Student: The target is acyl carrier protein from unclassified Bacillota: MKSVIRRSVMIERIRLVFSEATHINEDRLTMESRIKEDLLLDSLTTLELILDLEGEFDIQIHTRELEKLKTFGDVVAIIESKTA

The starting nanobody, numbered sequentially, is: QVQLVESGGGLVQAGGSLRLSCAVSGRDFTIKALGWFRQAPGKEREFVATIRWSNGSTLYADSVKGRFTISRDTAKNMVFLQMNSLKIEDTALYYCAVRVGIELPDGSPLVAPTYWGQGTQVTVSS

Backbone model:
């Protein structure tokens, strides 16, 4: 019960930060949404987003991890792994 | 409308240092983030470092962490890349990129575009 609620709140926080940083509507941010191909984010915008997420969740996301982030779901997964 | 001018490139021996500068000028914009990217001949452009303008938070490529430092001068709209302990593999054309916000006359924001400089060459010799 508590872990399901925390995950749901965490995903909502990620979606809000993502939307505020990129100006992409929250309803376009599905677990399958591809950052480059569907959301059309360029490299600098993506890096700015990563800085916002690091600040929001008090985590560090390394550059080699960035290469693995293809979808919004990948962003959720990396933040989950660093806040567990 | 926004112009970027990189400077500070040149030829340096391995183990040496260089400091790159990027000056952002223009009208009716605010800086959101700046980044340094580089491209070696025959390779794809790669991320080097970025800084968030509002709070100075930084992110570095693993290949340069501990050797390069990005910094900003908010009064002059400048960003710097201090490159220490340079290696031959750091040889590349270094680009500054800036993400800006543009405010409409009624005060509402526009989607923030990204601008790129022409690049400054860094060549590291043995």
């Amino acid at each position: 019960m508590k872990s399901v609620i925390r995950r749901s709140v965490m995903i909502e926080r990620i979606r809000l930060v993502f939307s505020e940083a990129t100006h992409i509507n929250e309803d376009r941010l599905t677990m399958e949404s591809r950052i480059k191909e569907d959301l059309l984010l360029d490299s600098l915008t993506t890096l700015e987003l990563i800085l916002d997420l690091e600040g929001e969740f008090d985590i560090q996301i390394h550059t080699r991890e960035l290469e693995k982030l293809k979808t919004f779901g990948d962003v959720v997964a990396i933040i989950e792994s660093k806040t567990a | 409308q926004v112009q970027l001018v990189e400077s500070g490139g040149g030829l340096v021996q391995a183990g040496g240092s260089l400091r790159l500068s990027c000056a952002v000028s223009g009208r009716d914009f605010t800086i959101k983030a700046l980044g340094w990217f580089r491209q070696a001949p025959g390779k794809e452009r790669e991320f080097v470092a970025t800084i968030r303008w509002s709070n100075g938070s930084t992110l570095y490529a693993d290949s340069v962490k501990g050797r390069f430092t990005i910094s900003r001068d908010t009064a002059k709209n400048m960003v710097f890349l201090q490159m220490n302990s340079l290696k031959i593999e750091d040889t590349a054309l270094y680009y500054c990129a800036v993400r800006v916000g543009i405010e409409l006359p009624d005060g509402s924001p526009l989607v923030a575009p990204t601008y790129w400089g022409q690049g400054t060459q860094v060549t590291v010799s043995s």

Tutor: Every structure and binding outcome here is a prediction, with no measurement behind it.

Student: Does p.Leu59Thr in the binder sacrifice binding strength?

Tutor: Yes, predicted strength drops. This CDR2 mutation trades a hydrophobic side chain for a smaller, polar one. Neither version docks convincingly, so no contact explains the loss. The starting sequence remains the template, the best design so far, on which each mutant is built.

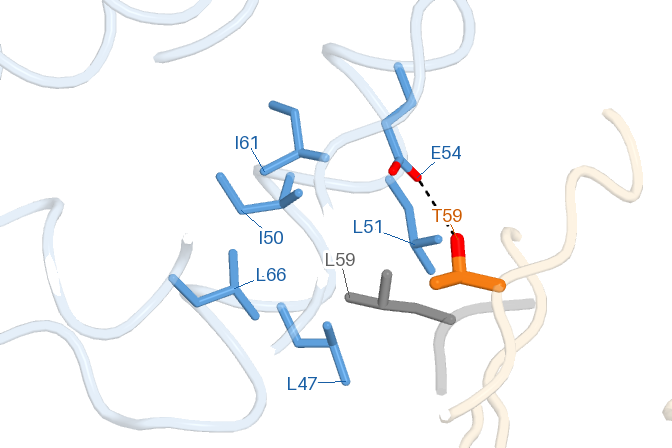
p.Leu59Thr, with the old side chain gray, the new one orange, and target residues including Leu47, Ile50 and Leu51 blue. Here and below, any dashes link polar atoms that lie close in one sampled model; the text goes by what most predictions agree on, which may be fewer bonds.

Student: Would a mutant with p.Arg99Thr and p.Thr114Ile lose grip on the target?

Tutor: Yes, its modelled grip loosens. CDR3 gives up a positive charge at 99 and a hydroxyl at 114, but with no reliable placement before or after, neither can be singled out.

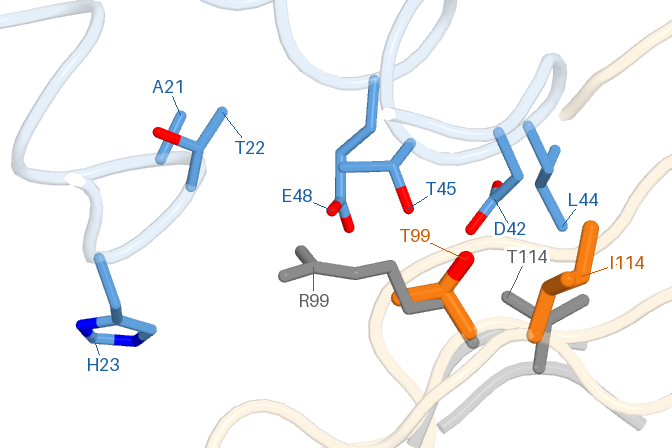
p.Arg99Thr and p.Thr114Ile, with target residues including Asp42, Leu44 and Glu48.

Student: How does the p.Thr50Ser mutant bind compared with the template?

Tutor: More weakly, by prediction. Serine keeps the hydroxyl at this CDR2 position and drops a methyl group. That might cost packing, though both binding arrangements are uncertain.

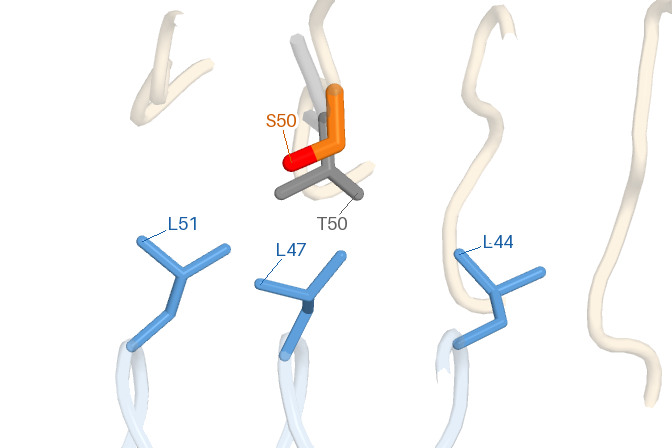
p.Thr50Ser, with target Leu44, Leu47 and Leu51.

Student: What would you anticipate from p.Leu59Gln?

Tutor: A decline in predicted binding. Both polar replacements of this CDR2 leucine fare worse, which suggests that its hydrophobic character matters, but there is no dependable complex to confirm it.

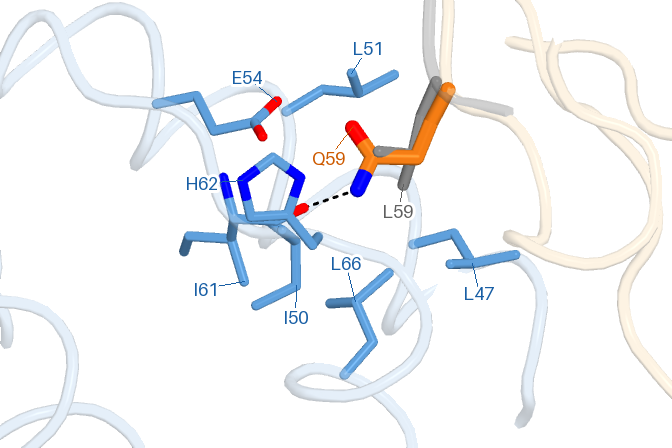
p.Leu59Gln, with target residues including Leu47, Leu51 and Glu54.

Student: Would a mutant with p.Arg52Tyr and p.Thr58Ile outcompete the template?

Tutor: No, it is predicted to lose. CDR2 sheds a charge and becomes more hydrophobic. Where it meets the target remains unresolved, as does each mutation's share of the loss.

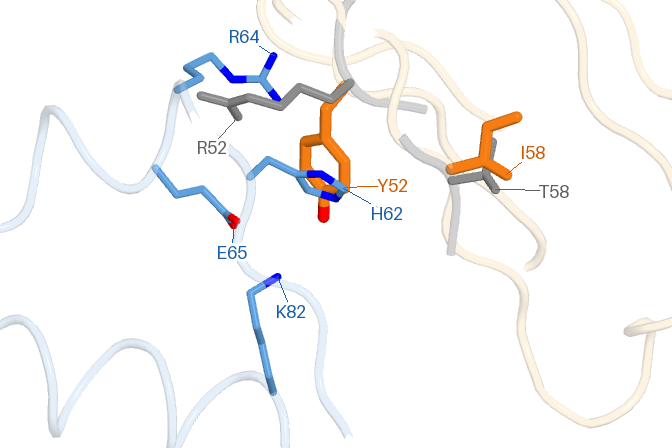
p.Arg52Tyr and p.Thr58Ile, with the template overlaid on the mutant's pose near target His62, Arg64 and Glu65.

Student: Does p.Val98Pro cost binding strength?

Tutor: Yes, computed strength falls. Proline removes a backbone hydrogen-bond donor and could distort the base of CDR3, although no trustworthy contacts support that inference.

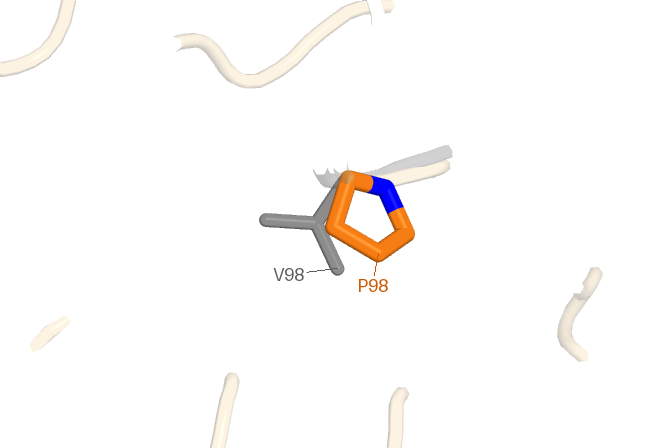
p.Val98Pro, with the template overlaid on the mutant's pose and no target residue close enough to draw.

Student: Would the p.Ala97Tyr mutant lose its grip?

Tutor: Its grip is expected to loosen. A large aromatic ring replaces a methyl group at the start of CDR3. Crowding is possible, but the docking is too uncertain to tell.

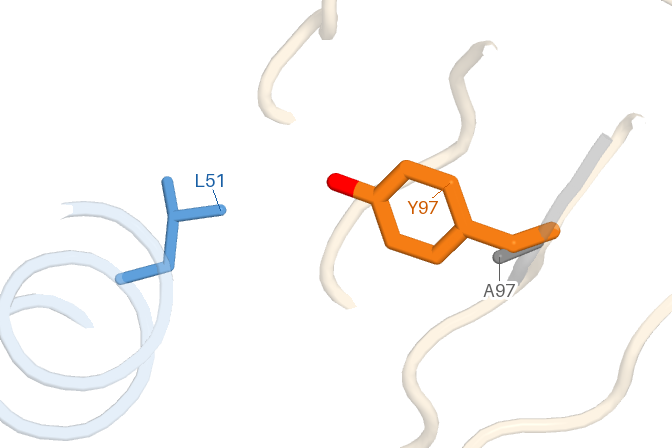
p.Ala97Tyr, with the template overlaid on the mutant's pose near target Leu51.

Student: Describe how the p.Thr58Val mutant binds relative to the template.

Tutor: About equally well, in the prediction. Valine has nearly the shape of this CDR2 threonine. The template has no settled placement, and the new valine only grazes target Leu51, perhaps too lightly to matter. The mutation is not kept.

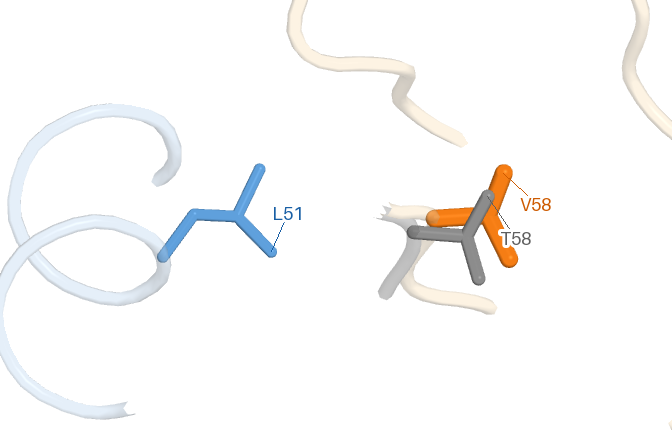
p.Thr58Val, with target Leu51.

Student: What would you expect from p.Val98Met with p.Arg99Gln?

Tutor: Weaker predicted binding. CDR3 gets a longer, unbranched side chain at 98 and loses the charge at 99. Neither design has a credible interface that could reveal the cause.

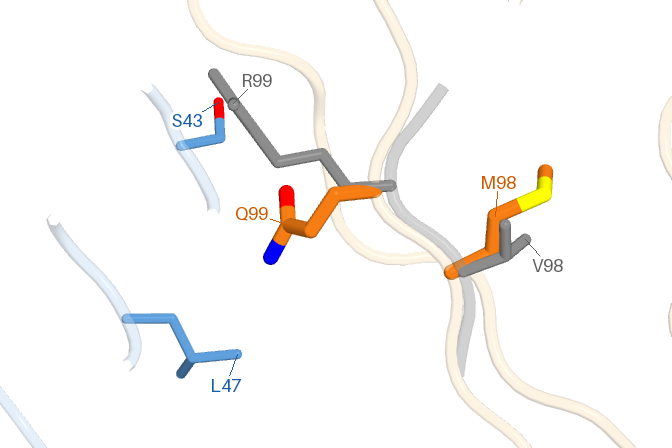
p.Val98Met and p.Arg99Gln, with the template overlaid on the mutant's pose near target Ser43 and Leu47.

Student: Would a mutant carrying p.Ala33Ser and p.Arg99Trp beat the template to the target?

Tutor: No, the prediction has it losing. CDR1 gains a hydroxyl, while CDR3 exchanges a flexible cation for a bulky ring. Again, the contacts are too uncertain to explain the result.

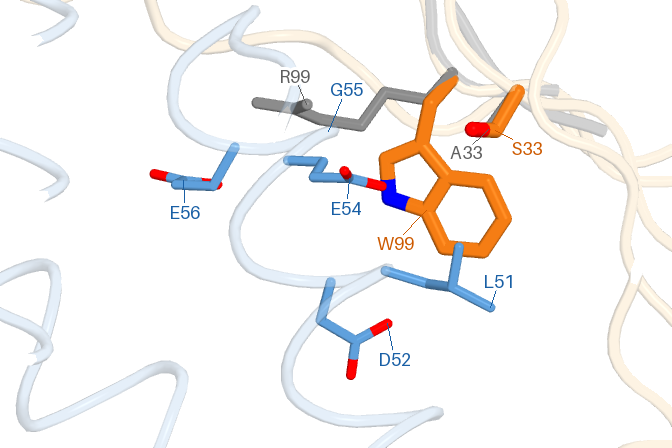
p.Ala33Ser and p.Arg99Trp, with the template overlaid on the mutant's pose near target Leu51, Asp52 and Glu54.

Student: Do p.Thr50Val and p.Arg99Ile sacrifice strength?

Tutor: Yes, modelled binding weakens. Both sites, in CDR2 and CDR3, turn hydrophobic, and the docking stays unsettled. Every mutant lacking binder Arg99 has fared worse, hinting that it matters, but each also carries another mutation.

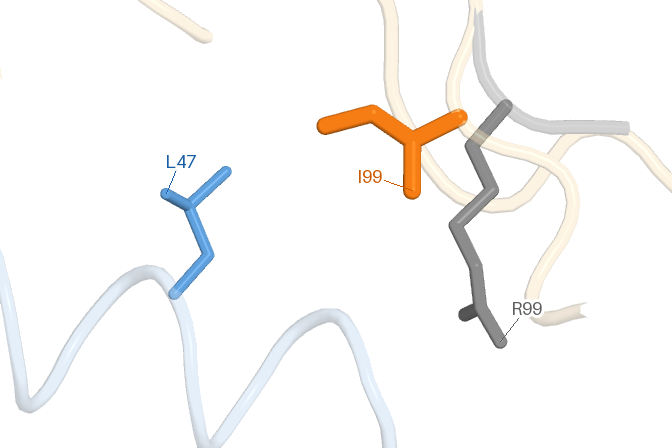
p.Arg99Ile, with the template overlaid on the mutant's pose near target Leu47.

Student: Would p.Arg52Phe loosen the binder's hold?

Tutor: Yes, its predicted hold slackens. No reliable contacts are available on either side of the change, but this single mutation shows arginine outperforming phenylalanine at this CDR2 site, possibly because its charge suits an acidic target.

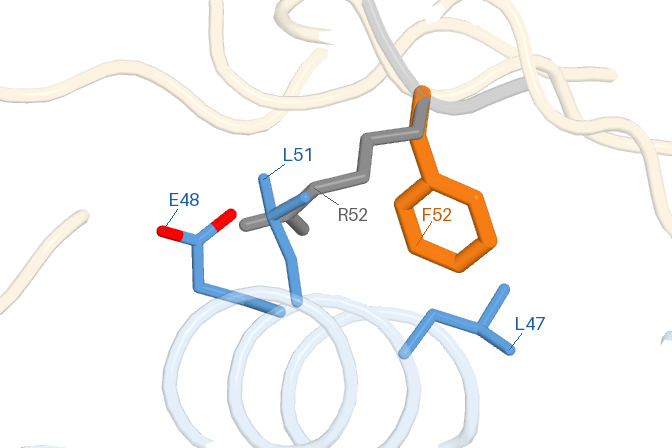
p.Arg52Phe, with the template overlaid on the mutant's pose near target Leu47, Glu48 and Leu51.

Student: How does the p.Lys32Arg mutant compare with the template?

Tutor: It is predicted to bind more tightly. Where the lysine version has no clear placement, Arg32 in CDR1 lies against target Glu48 and forms a salt bridge with it. Both side chains are positive, so the gain probably comes from geometry: arginine reaches farther, and its flat guanidinium group pairs well with a carboxylate. This mutant becomes the template.

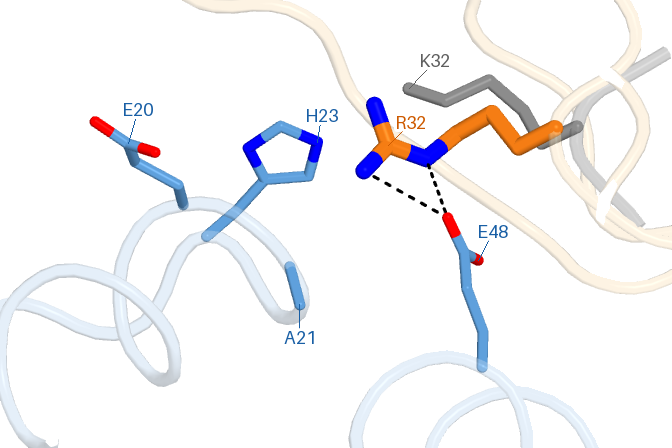
p.Lys32Arg, with target Glu20, Ala21, His23 and Glu48.

Student: What outcome would you anticipate for p.Gly35Leu with p.Thr114Val?

Tutor: A steep decline in predicted binding. In the template, CDR1 Gly35 just brushes target Leu44, while CDR3 Thr114 rests against that leucine and hydrogen-bonds to target Asp42. The mutant no longer docks convincingly. Valine's side chain cannot make that hydrogen bond, and leucine may not fit where glycine sits, so either mutation could be responsible.

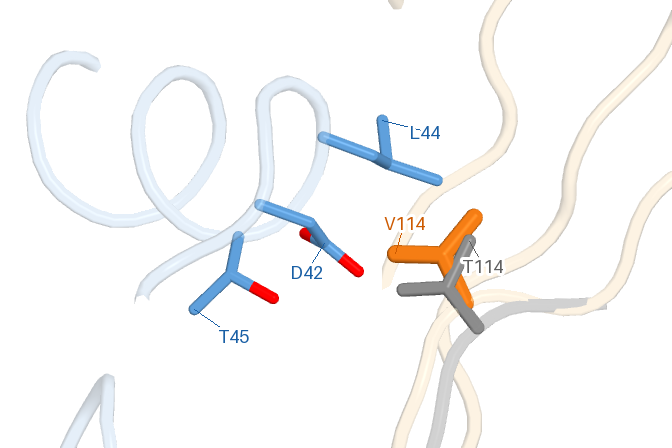
p.Thr114Val, with the mutant overlaid on the template's pose near target Asp42, Leu44 and Thr45.

Student: Would a mutant with p.Ala33Val and p.Ala112Tyr outcompete the template?

Tutor: Yes, plausibly, and by a wide predicted margin. In CDR1, Ala33 contacts target Glu48, whereas Val33 also reaches target Leu44. In CDR3, Ala112 hardly meets target His23, whereas Tyr112 packs against it. Elsewhere, binder Thr50 gains contact with target Leu47, and binder Arg99 loses its packing against Glu48. The larger side chains seem to fill spare room, though neither can be credited alone. Both join the template.

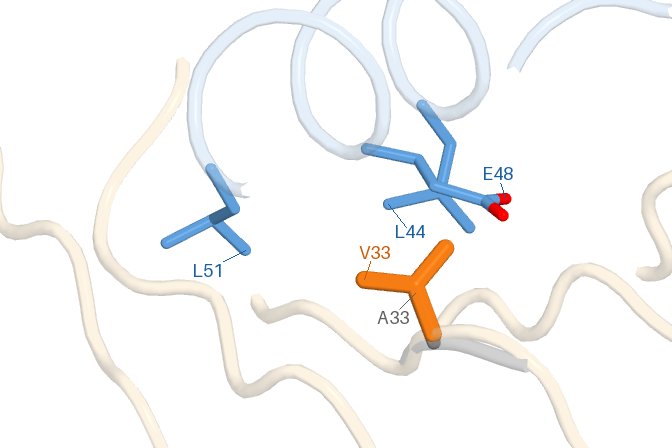
p.Ala33Val, with target Leu44, Glu48 and Leu51.

Student: Do p.Arg52Pro and p.Thr58Ile give up binding strength?

Tutor: Yes, the predicted loss is large. In the template's CDR2, Arg52 lies against target Glu48 and forms salt bridges with Glu48 and Asp52, while Thr58 only skims target Leu51. The mutant has no dependable placement. Proline cannot form those bridges and may bend the loop, making it the likelier cause, although the isoleucine's effect is never isolated.

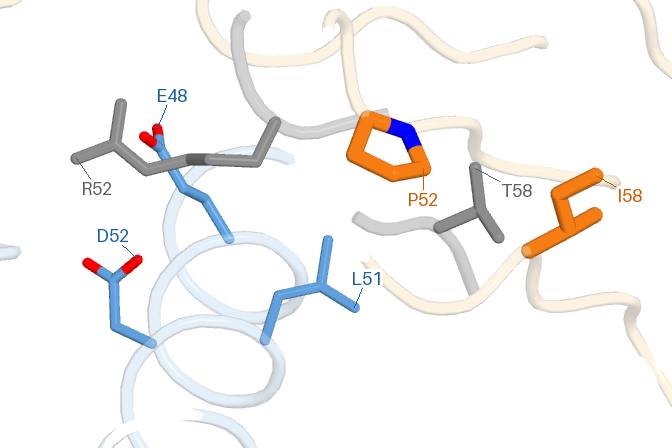
p.Arg52Pro and p.Thr58Ile, with target Glu48, Leu51 and Asp52.

Student: If the p.Ser57Arg mutant were made, would it lose grip?

Tutor: No, its grip is predicted to tighten. Ser57 in CDR2 scarcely reaches target Leu51. The longer arginine settles against target Glu54 and Gly55 and forms a salt bridge with Glu54. Engaging another acidic residue probably accounts for the gain, and the mutation is carried forward.

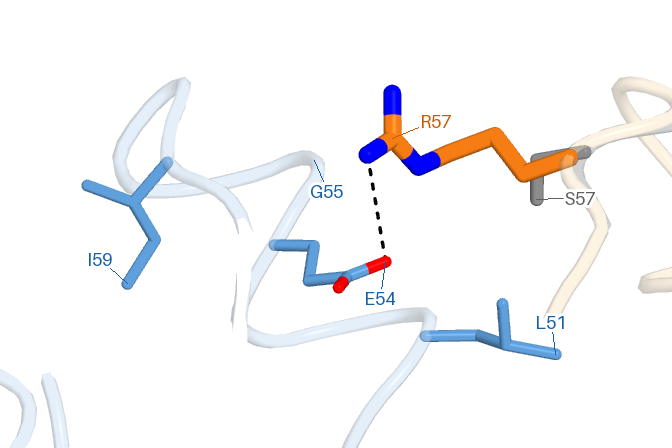
p.Ser57Arg, with target Leu51, Glu54, Gly55 and Ile59.

Student: Describe how the p.Ile51Thr mutant binds next to that template.

Tutor: Predicted binding is essentially unchanged. Isoleucine and threonine at this CDR2 position both make only glancing contact with the target's Leu51, so the interface presumably has little to gain or lose. The template keeps isoleucine.

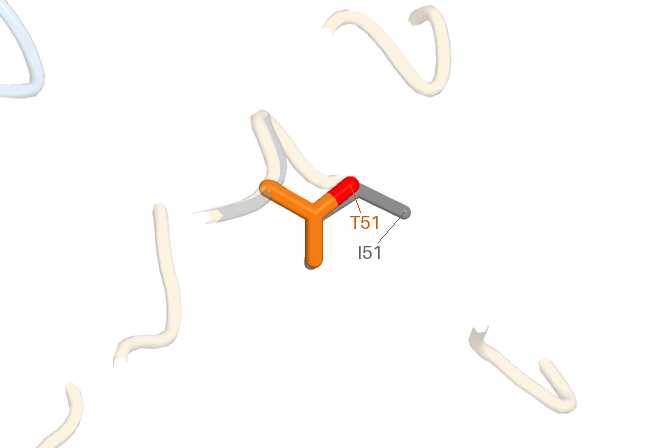
p.Ile51Thr, with no target residue close enough to draw.

Student: What would you expect from p.Thr50Phe with p.Thr58Glu?

Tutor: A large decline in computed binding. In CDR2, Thr50 contacts target Leu47, while Phe50 spreads across target Leu44, Leu47, Glu48 and Leu51. Thr58 grazes target Leu51, and Glu58 finds no lasting partner.

The neighbors shift too. Binder Arg57 and Leu59 gain packing against Leu51, and binder Arg52 trades its packing against Glu48 for a hydrogen bond to that residue's backbone. Binder Arg32 loses its hydrogen bond to the backbone of target Glu20, and framework Phe37 comes off Leu47. The ring may wedge the surfaces out of register, or the acidic target may repel the glutamate. Either way, new contacts do not guarantee a better design, and neither mutation is kept.

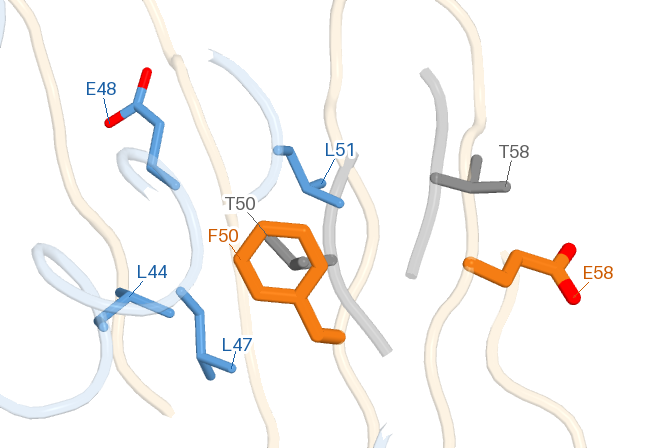
p.Thr50Phe and p.Thr58Glu, with target Leu44, Leu47, Glu48 and Leu51.

Student: Which design is best overall?

Tutor: The one carrying p.Lys32Arg, p.Ala33Val, p.Ser57Arg and p.Ala112Tyr. It is predicted to bind far better than the starting nanobody, with a confidently modelled interface. Its sequence is: QVQLVESGGGLVQAGGSLRLSCAVSGRDFTIRVLGWFRQAPGKEREFVATIRWSNGRTLYADSVKGRFTISRDTAKNMVFLQMNSLKIEDTALYYCAVRVGIELPDGSPLVYPTYWGQGTQVTVSS

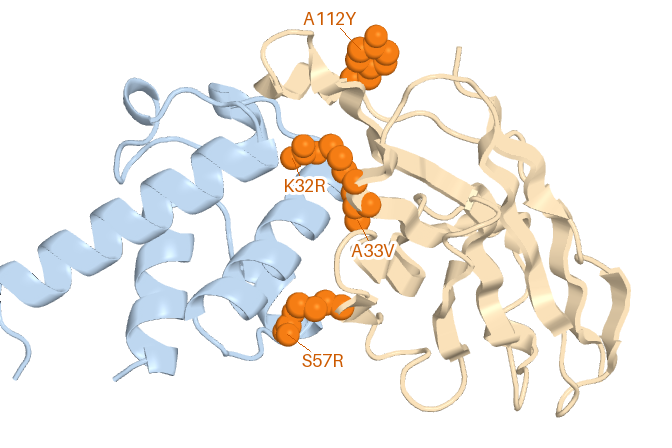
The whole final complex, with the target pale blue, the binder pale orange, and side chains that differ from the start as orange spheres.

Student: So what does this target want from a binder?

Tutor: The predictions favor arginines facing its acidic residues. Binder Arg32, Arg52 and Arg99 all form salt bridges with target Glu48; Arg52 also pairs with target Asp52, and Arg57 with target Glu54. Charge alone seems insufficient, since lysine does less well at 32. Hydrogen bonds complete the polar network, running from binder Arg32 to the target's Glu20 backbone, from Arg99 to its Thr45 and Ala21 backbone, and from Thr114 to its Asp42.

They also favor snug packing around target Leu44 and Leu47, supplied by binder Val33, Thr50, Thr114 and framework Phe37 and Phe47. Tyr112 is worth retaining alongside Val33, although in the final model it is binder Val111 that clearly rests against target His23.

They disfavor replacing binder Arg52, making Leu59 polar, shrinking Thr50 to serine, or putting tyrosine at 97 or proline at 98. On the less direct evidence of paired mutations, they also argue against removing Arg99 or the Thr114 hydroxyl, adding bulk at 35 or 50, and placing a negative charge at 58.